# Mutations at the interface of a nanobody designed against Gordonia TetR

The starting design is a nanobody (VHH) modelled against a mostly helical face of the regulatory protein TetR from Gordonia.

Target sequence: MASTTALDGTTVRGRLLEAMLVCLDERGYRATTIADIVRAARTSKRSFYEQFTDKQECYLELLGSVNHELLAAIEAAVDQGAPWREQVRQAVHAYIAVCESHPSITRSWIRELPALGDVARAVQLASLESFTELMARLTSTEQFRAARIEPIARETAVIIWGGIRELAASTLEDGRPLRTLEESAVAACLALTAAGRST

Starting design: QVQLVESGGGLVQAGGSLRLSCAASGFTFSIHLMAWYRQAPGKQRELVAAITRLRFKNYADFVKGRFTISRGNAKNTVYLQMNSLSVEDTAVYYCATIIIDEGGRGTKYWGQGTQVTVSS

Predicted structure:
């Protein structure tokens, strides 16, 4: 419940999270100060400390919220009435589009988050679990059953999760548009999804 | 009770523009992803554009830069600015949201739709 209400932009906490997002886009995690955050949120350091213990807590909550938003965007994009291959394309397209909306966050997840140790691992694990559950659910539907494709196994979802995230971060670092990944990412996901065929 | 009310549809000449609006109400939790879908006669309903609360955006390939989704969080309203319309864009346009429960399960909620007709 708290994380859902924390995403409400009409609250001080929600405005601070949106401000952190702006700061990450402009200068990255290390260079962002609490002064930068409160300036962007048009509030005070006192208000910040009423909501968060420190910059790290704000950052970690933001990344969890972004992951939640990514999963929602994937679910919205998938038309369960479409052929299963088109559903895979829709999911991959949504993933890439969301990553492209905020490149600094996409890079930060792979390149900056791991440096925060055990607390980062907890956020990463929770996010991966939500992704694996969504993938299993989305592939447990009629079009996949009709194609004799079993729901995506956890280990396969882990491969997809890690592979696409690293690929997106690397592509951004190379200065290439993320749309250039789409054909390759779709092909890989189709192959991995089809590996679940019972014949 | 979740309520989504679309407005702004109508008849427009090819090459023209329309702006759709959707007022959302009845949520007991914070606003989730908002989206526009469309359904042409004889076709399945398809995503046009989605915008998350943090303004992450996804557009269907057929949009090709012609449409812009936006949201006014103070009014719980989502917009779709549609430019360079063609006959292929003729459809009923639906506002939608996905509300995620504690277990991570999403439920889609739909408006009643607004007709967009593009004449050649």
């Amino acid at each position: 419940m708290a994380s859902t209400t924390a995403l409400d932009g009409t609250t001080v906490r929600g405005r601070l999270l949106e401000a952190m997002l702006v700061c990450l886009d402009e200068r990255g995690y290390r260079a962002t100060t609490i002064a930068d955050i409160v300036r962007a949120a048009r509030t005070s350091k006192r208000s910040f400390y009423e909501q968060f213990t420190d910059k790290q807590e704000c950052y970690l909550e933001l990344l969890g919220s972004v992951n939640h938003e990514l999963l929602a965007a994937i679910e919205a994009a998938v038309d369960q009435g479409a052929p299963w291959r088109e559903q895979v394309r829709q999911a991959v397209h949504a993933y890439i589009a969301v990553c492209e909306s905020h490149p600094s966050i996409t890079r930060s997840w792979i390149r900056e988050l791991p440096a925060l140790g055990d607390v980062a691992r907890a956020v990463q694990l929770a996010s991966l679990e939500s992704f694996t559950e969504l993938m299993a659910r989305l592939t447990s539907t009629e079009q996949f059953r009709a194609a004799r494709i079993e729901p995506i196994a956890r280990e396969t979802a882990v491969i997809i999760w890690g592979g696409i995230r690293e690929l997106a971060a690397s592509t951004l670092e190379d200065g290439r548009p993320l749309r250039t990944l789409e054909e390759s990412a779709v092909a890989a996901c189709l192959a991995l999804t089809a590996a679940g065929r019972s014949t | 009770q979740v309520q989504l009310v679309e407005s702004g549809g109508g008849l427009v000449q090819a090459g023209g523009s329309l702006r759709l609006s959707c007022a959302a109400s009845g949520f007991t939790f914070s606003i989730h992803l908002m989206a526009w879908y469309r359904q042409a006669p004889g076709k399945q309903r398809e995503l046009v554009a989605a915008i998350t609360r943090l303004r992450f955006k996804n557009y269907a390939d057929f949009v090709k830069g012609r449409f812009t989704i936006s949201r006014g969080n103070a009014k719980n309203t989502v917009y779709l600015q549609m430019n360079s319309l063609s006959v292929e864009d003729t459809a009923v346009y639906y506002c939608a949201t996905i509300i995620i429960d504690e277990g991570g399960r999403g439920t889609k909620y739909w408006g009643q739709g607004t007709q967009v007709t593009v004449s050649s």

Residues are numbered sequentially along each chain, not by an antibody scheme. All structures and effects on binding come from computational prediction rather than measurement.

In the binder's CDR2, T52 hydrogen-bonds to target E69, L54 lies against target E18 and E69, and F56 sits among target V66, V98, S101 and H102. L33 of CDR1, framework residues Y37 and L47, and I98 and I100 of CDR3 cover the target helix from H68 to A77.

## Trial 1: R53→L/E102→Y

The predicted effect of R53→L/E102→Y on binding is detrimental. Beforehand, R53 in CDR2 only grazes target D8, G14, E18 and E69, and E102 in CDR3 has no stable partner. The variant cannot be placed reliably, and neither mutation can be blamed alone.

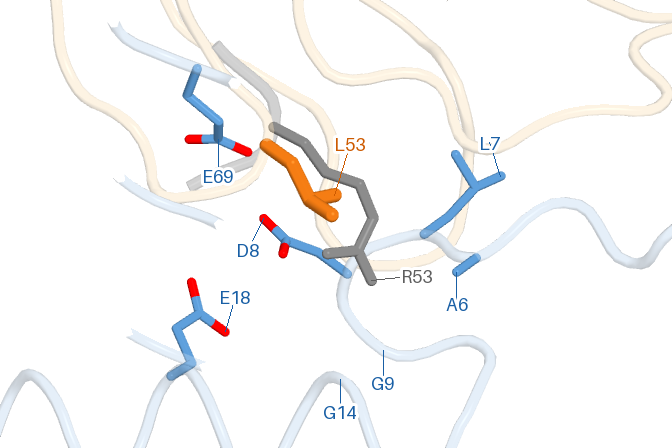
Binder R53→L near target D8, E18 and E69, with the old side chain gray, the new one orange and target residues blue. In every panel, a dashed line is a polar contact in that particular model; only those that persist from model to model count as bonds in the text.

## Trial 2: F56→I

In terms of predicted binding, F56→I is a large step backward from the starting design. The CDR2 phenylalanine occupies a pocket lined by target V66, V98, S101 and H102, whereas the variant has no dependable pose. Isoleucine is also hydrophobic, but its smaller, branched side chain probably cannot replace a flat ring.

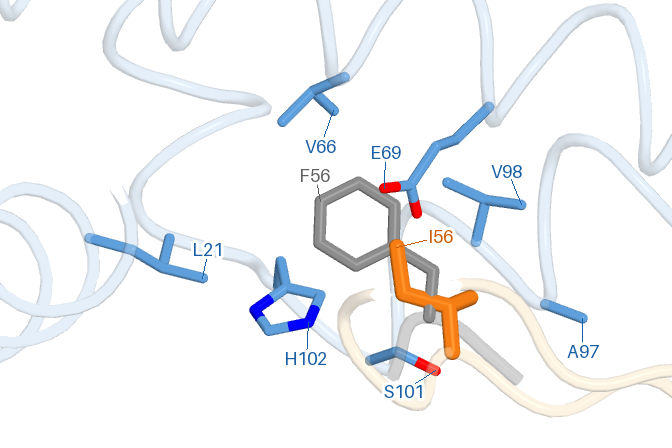
Binder F56→I with target V66, V98, S101 and H102.

## Trial 3: L54→I

L54→I sharply lowers the binder's predicted affinity. Leucine in this CDR2 position rests against target E18 and E69; with isoleucine, the binder's placement becomes uncertain. Since the two are isomers, shape is the likely cause, with branching next to the backbone perhaps crowding the loop.

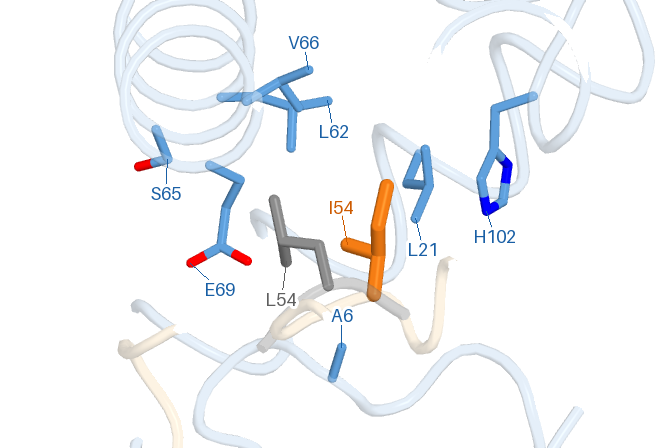
Binder L54→I with target L21, L62, V66 and E69.

## Trial 4: K57→I

The binder with K57→I is expected to bind far more avidly than the starting design. Both residues hydrogen-bond to target S101 through the CDR2 backbone, and neighboring binder F56 now also reaches target I105. Isoleucine adds no contact of its own, so replacing the flexible, charged lysine may help indirectly by settling the loop. This variant becomes the best design so far.

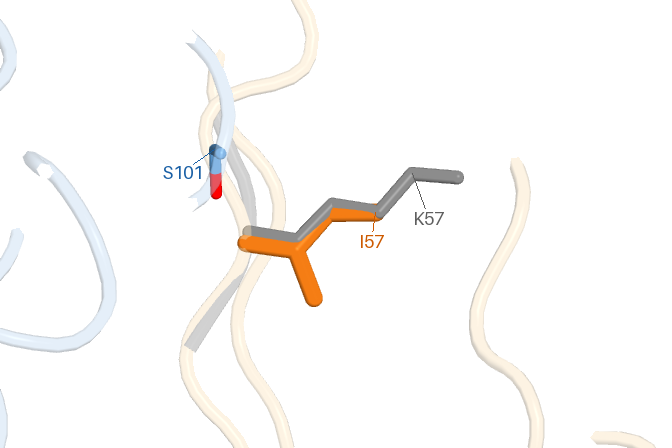
Binder K57→I beside target S101.

## Trial 5: I57→T

Introduced into the best design so far, I57→T compromises predicted affinity. The backbone bond to target S101 persists, and the binder even gains a salt bridge from R55 to target D8 and a hydrogen bond from N58 to target H93. The contacts therefore do not explain the loss, though the position may prefer a nonpolar side chain. I57 stays.

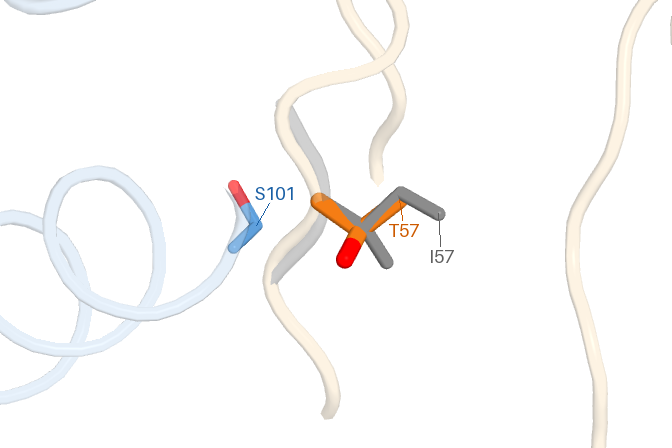
Binder I57→T beside target S101.

## Trial 6: I57→F/I98→V

The computed effect of I57→F/I98→V on binding is favorable. F57 keeps the backbone bond to target S101. In CDR3, I98 touches only target A76 just before this change, while the smaller valine meets A72, E75 and A76. Binder K108 gains contact with target A76 and a hydrogen bond to the V78 backbone, and binder N58 bonds to target H93. CDR3 may fit the helix more closely, but the mutations' contributions cannot be separated. Both are carried forward.

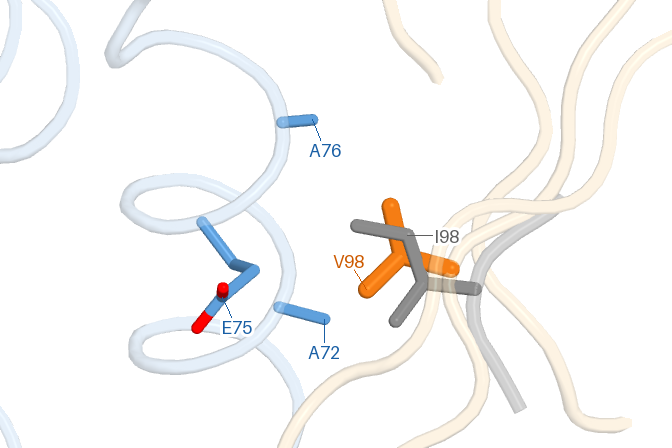
Binder I98→V with target A72, E75 and A76.

## Trial 7: L33→R

For modelled binding, L33→R is a major setback relative to the best design so far. The CDR1 leucine covers target A72, A73 and A76, and the arginine variant finds no reliable placement. An alanine patch offers no countercharge and probably little room for a long, charged side chain.

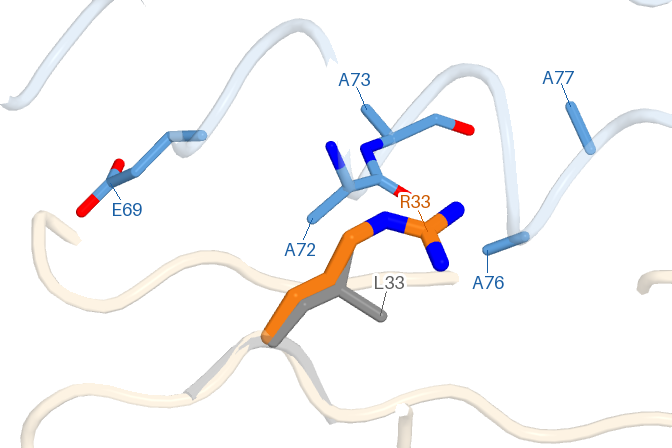
Binder L33→R, laid onto the earlier design's pose, with target A72, A73 and A76.

## Trial 8: R53→L

On its own, R53→L lowers predicted affinity. In the best design so far, R53 forms a salt bridge with target E18. Leucine exchanges this for nonpolar contact with target L7 and a backbone hydrogen bond to target E69. For this side chain the exchange apparently falls short, and arginine is retained.

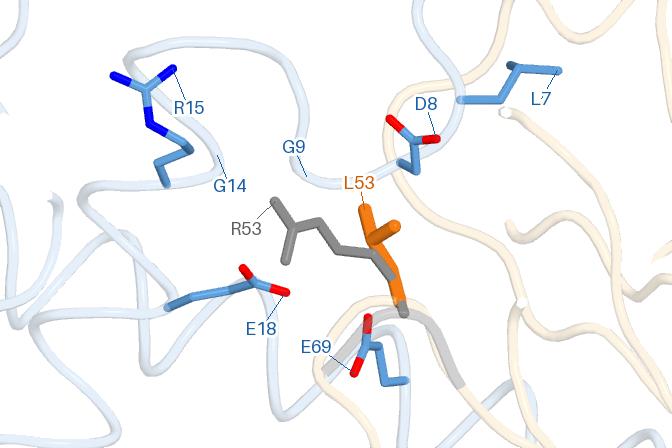
Binder R53→L with target L7, E18 and E69.

## Trial 9: G103→H

The binder with G103→H is predicted to bind about as avidly as the best design so far. The CDR3 glycine only brushes target E133, and histidine makes no lasting contact, suggesting a peripheral position. The mutation is not kept.

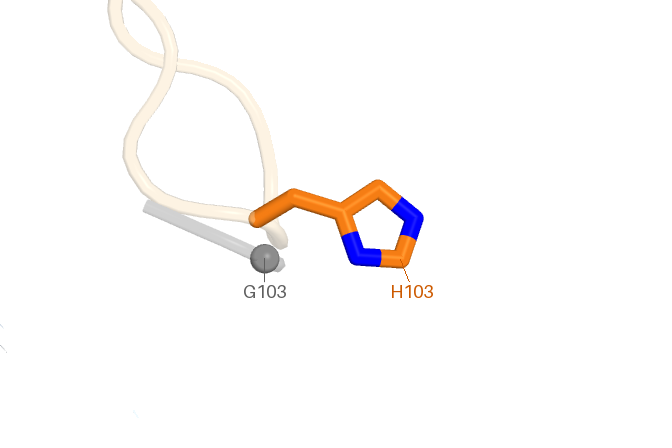
Binder G103→H, with no target residue close enough to be drawn.

## Trial 10: N58→E/R105→W

Introduced together, N58→E/R105→W severely compromise computed affinity. N58 in CDR2 hydrogen-bonds to target H93 and lies against A94 and A97, while R105 in CDR3 only skims target R137. The variant's pose is unresolved. A charge beside the alanines could be costly, as could the bulky tryptophan, but neither is tested alone.

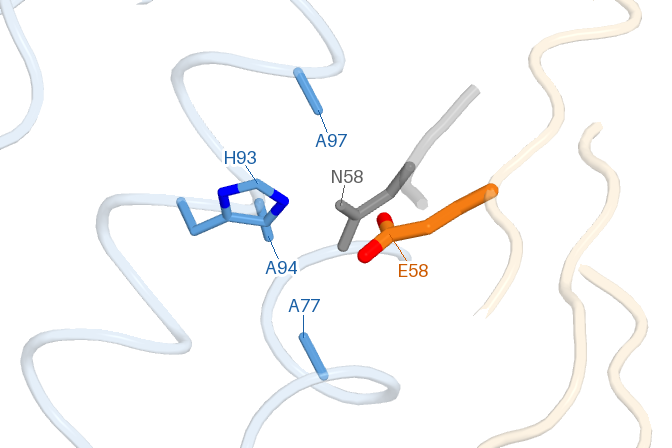
Binder N58→E with target H93, A94 and A97.

## Trial 11: R55→Q/F56→H

The predicted effect of R55→Q/F56→H is strongly detrimental. Binder R55 has only marginal contact with target S101 and H102, whereas F56 nestles among those residues and V66, V98 and I105. No trustworthy pose emerges for the variant. A smaller, polar ring in this largely hydrophobic pocket is a plausible cause, although R55→Q may contribute.

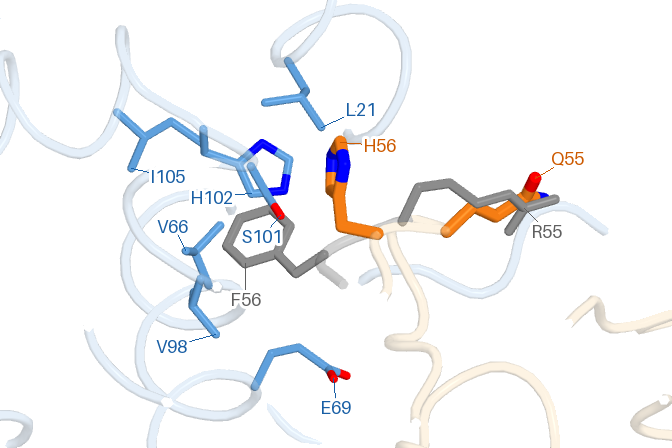
Binder R55→Q/F56→H with target V66, V98, S101, H102 and I105.

## Trial 12: R53→I

In terms of predicted binding, R53→I is neither a clear gain nor a clear loss, and it is not adopted. The salt bridge to target E18 gives way to contact with L7 and a backbone bond to E69, just as with leucine. An added backbone-to-backbone hydrogen bond between binder S30 and target G9 may explain why isoleucine fares better than leucine.

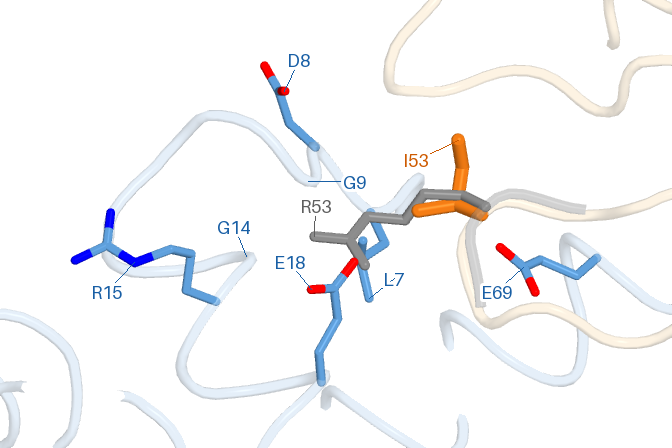
Binder R53→I with target L7, G9, E18 and E69.

## Trial 13: R53→P

R53→P raises the binder's predicted affinity. Proline gives up the salt bridge with target E18 and rests against target E69. Leucine, isoleucine and proline all lose that bridge with different outcomes, so it cannot alone decide the ranking. Proline's restricted backbone may hold CDR2 in a suitable shape. This variant becomes the best design so far.

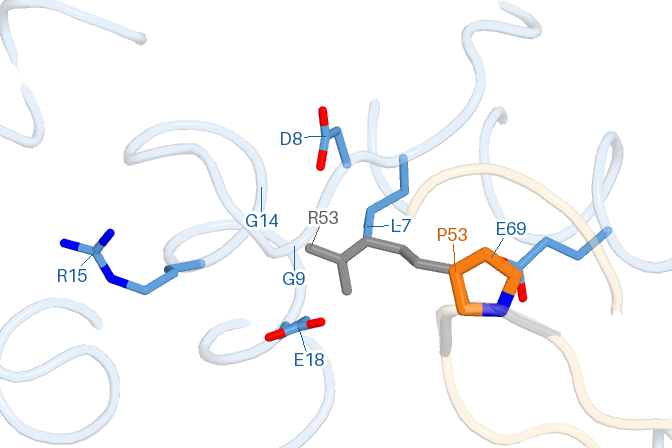
Binder R53→P with target L7, E18 and E69.

## Trial 14: F56→W

The binder with F56→W is expected to bind far less avidly than the best design so far. Tryptophan still meets target V66, V98, S101, H102 and I105, but no longer E69. Binder L54 loses target S65, while binder I100 picks up target L71. The larger ring may enter the pocket only by displacing the surrounding loop.

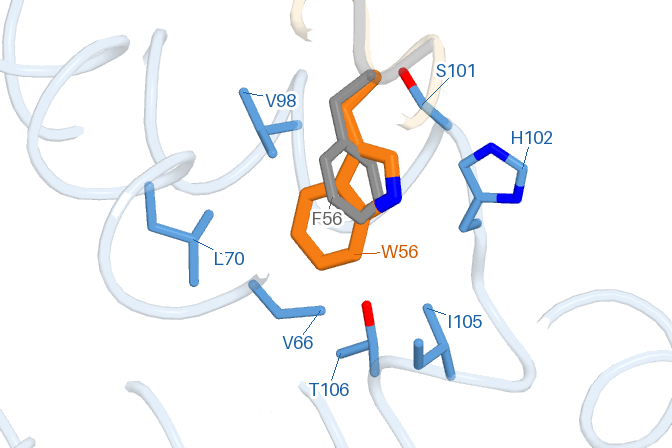
Binder F56→W with target V66, V98, H102 and I105.

## Trial 15: T52→A

Introduced into the binder, T52→A gives a much weaker predicted affinity. Alanine still touches target E69 but lacks the hydroxyl that lets threonine hydrogen-bond to it. Binder I31 also loses target A6, L7 and D8. New contacts from binder F56 to target A73 and A97, and from binder I100 to target L71, do not compensate, suggesting that the hydrogen bond helps position the binder.

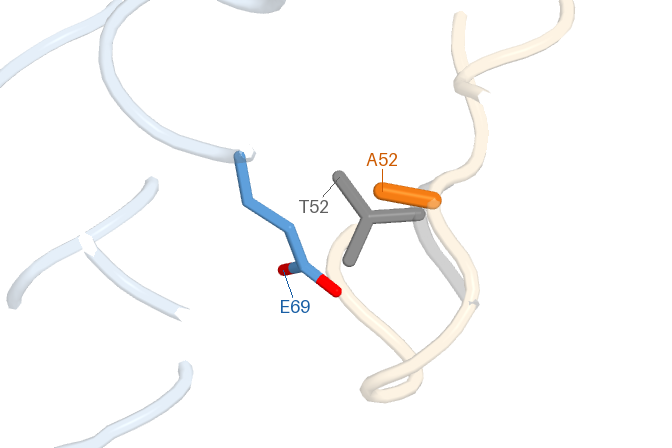
Binder T52→A beside target E69.

## The design with R53→P/K57→F/I98→V

The best design overall comes from trial 13 and carries R53→P/K57→F/I98→V. Its interface is modelled with confidence, and its predicted binding is far better than that of the starting design.

Final sequence: QVQLVESGGGLVQAGGSLRLSCAASGFTFSIHLMAWYRQAPGKQRELVAAITPLRFFNYADFVKGRFTISRGNAKNTVYLQMNSLSVEDTAVYYCATVIIDEGGRGTKYWGQGTQVTVSS

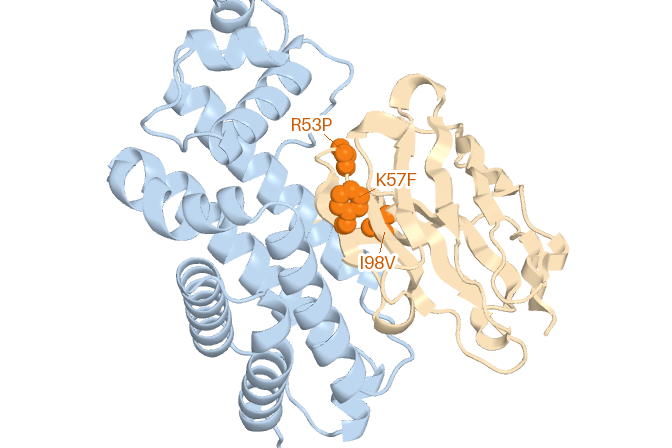
The whole final complex, with the target pale blue, the binder pale orange and side chains that differ from the start as orange spheres.

## What this target wants from a binder

The predictions favor an interface centered on a closely fitted CDR2. Binder position 52 suits threonine, which hydrogen-bonds to target E69. Position 54 suits leucine, whose final neighbors include target L7, L21, L62 and V66. Position 56 suits phenylalanine in the pocket around target V66, V98 and I105. Proline at 53 and a hydrophobic residue at 57 are favored, possibly for their effect on loop shape.

Along the target's alanine-rich helix, the favored design presents nonpolar L33 and V98, although valine is tested only together with F57. It also keeps neutral N58 hydrogen-bonded to target H93.

The predictions argue against shrinking or enlarging binder F56, moving the branch of L54, removing the T52 hydroxyl, or placing arginine at 33 against the alanine patch. They favor side chains of the proper shape at these positions over extra contacts elsewhere.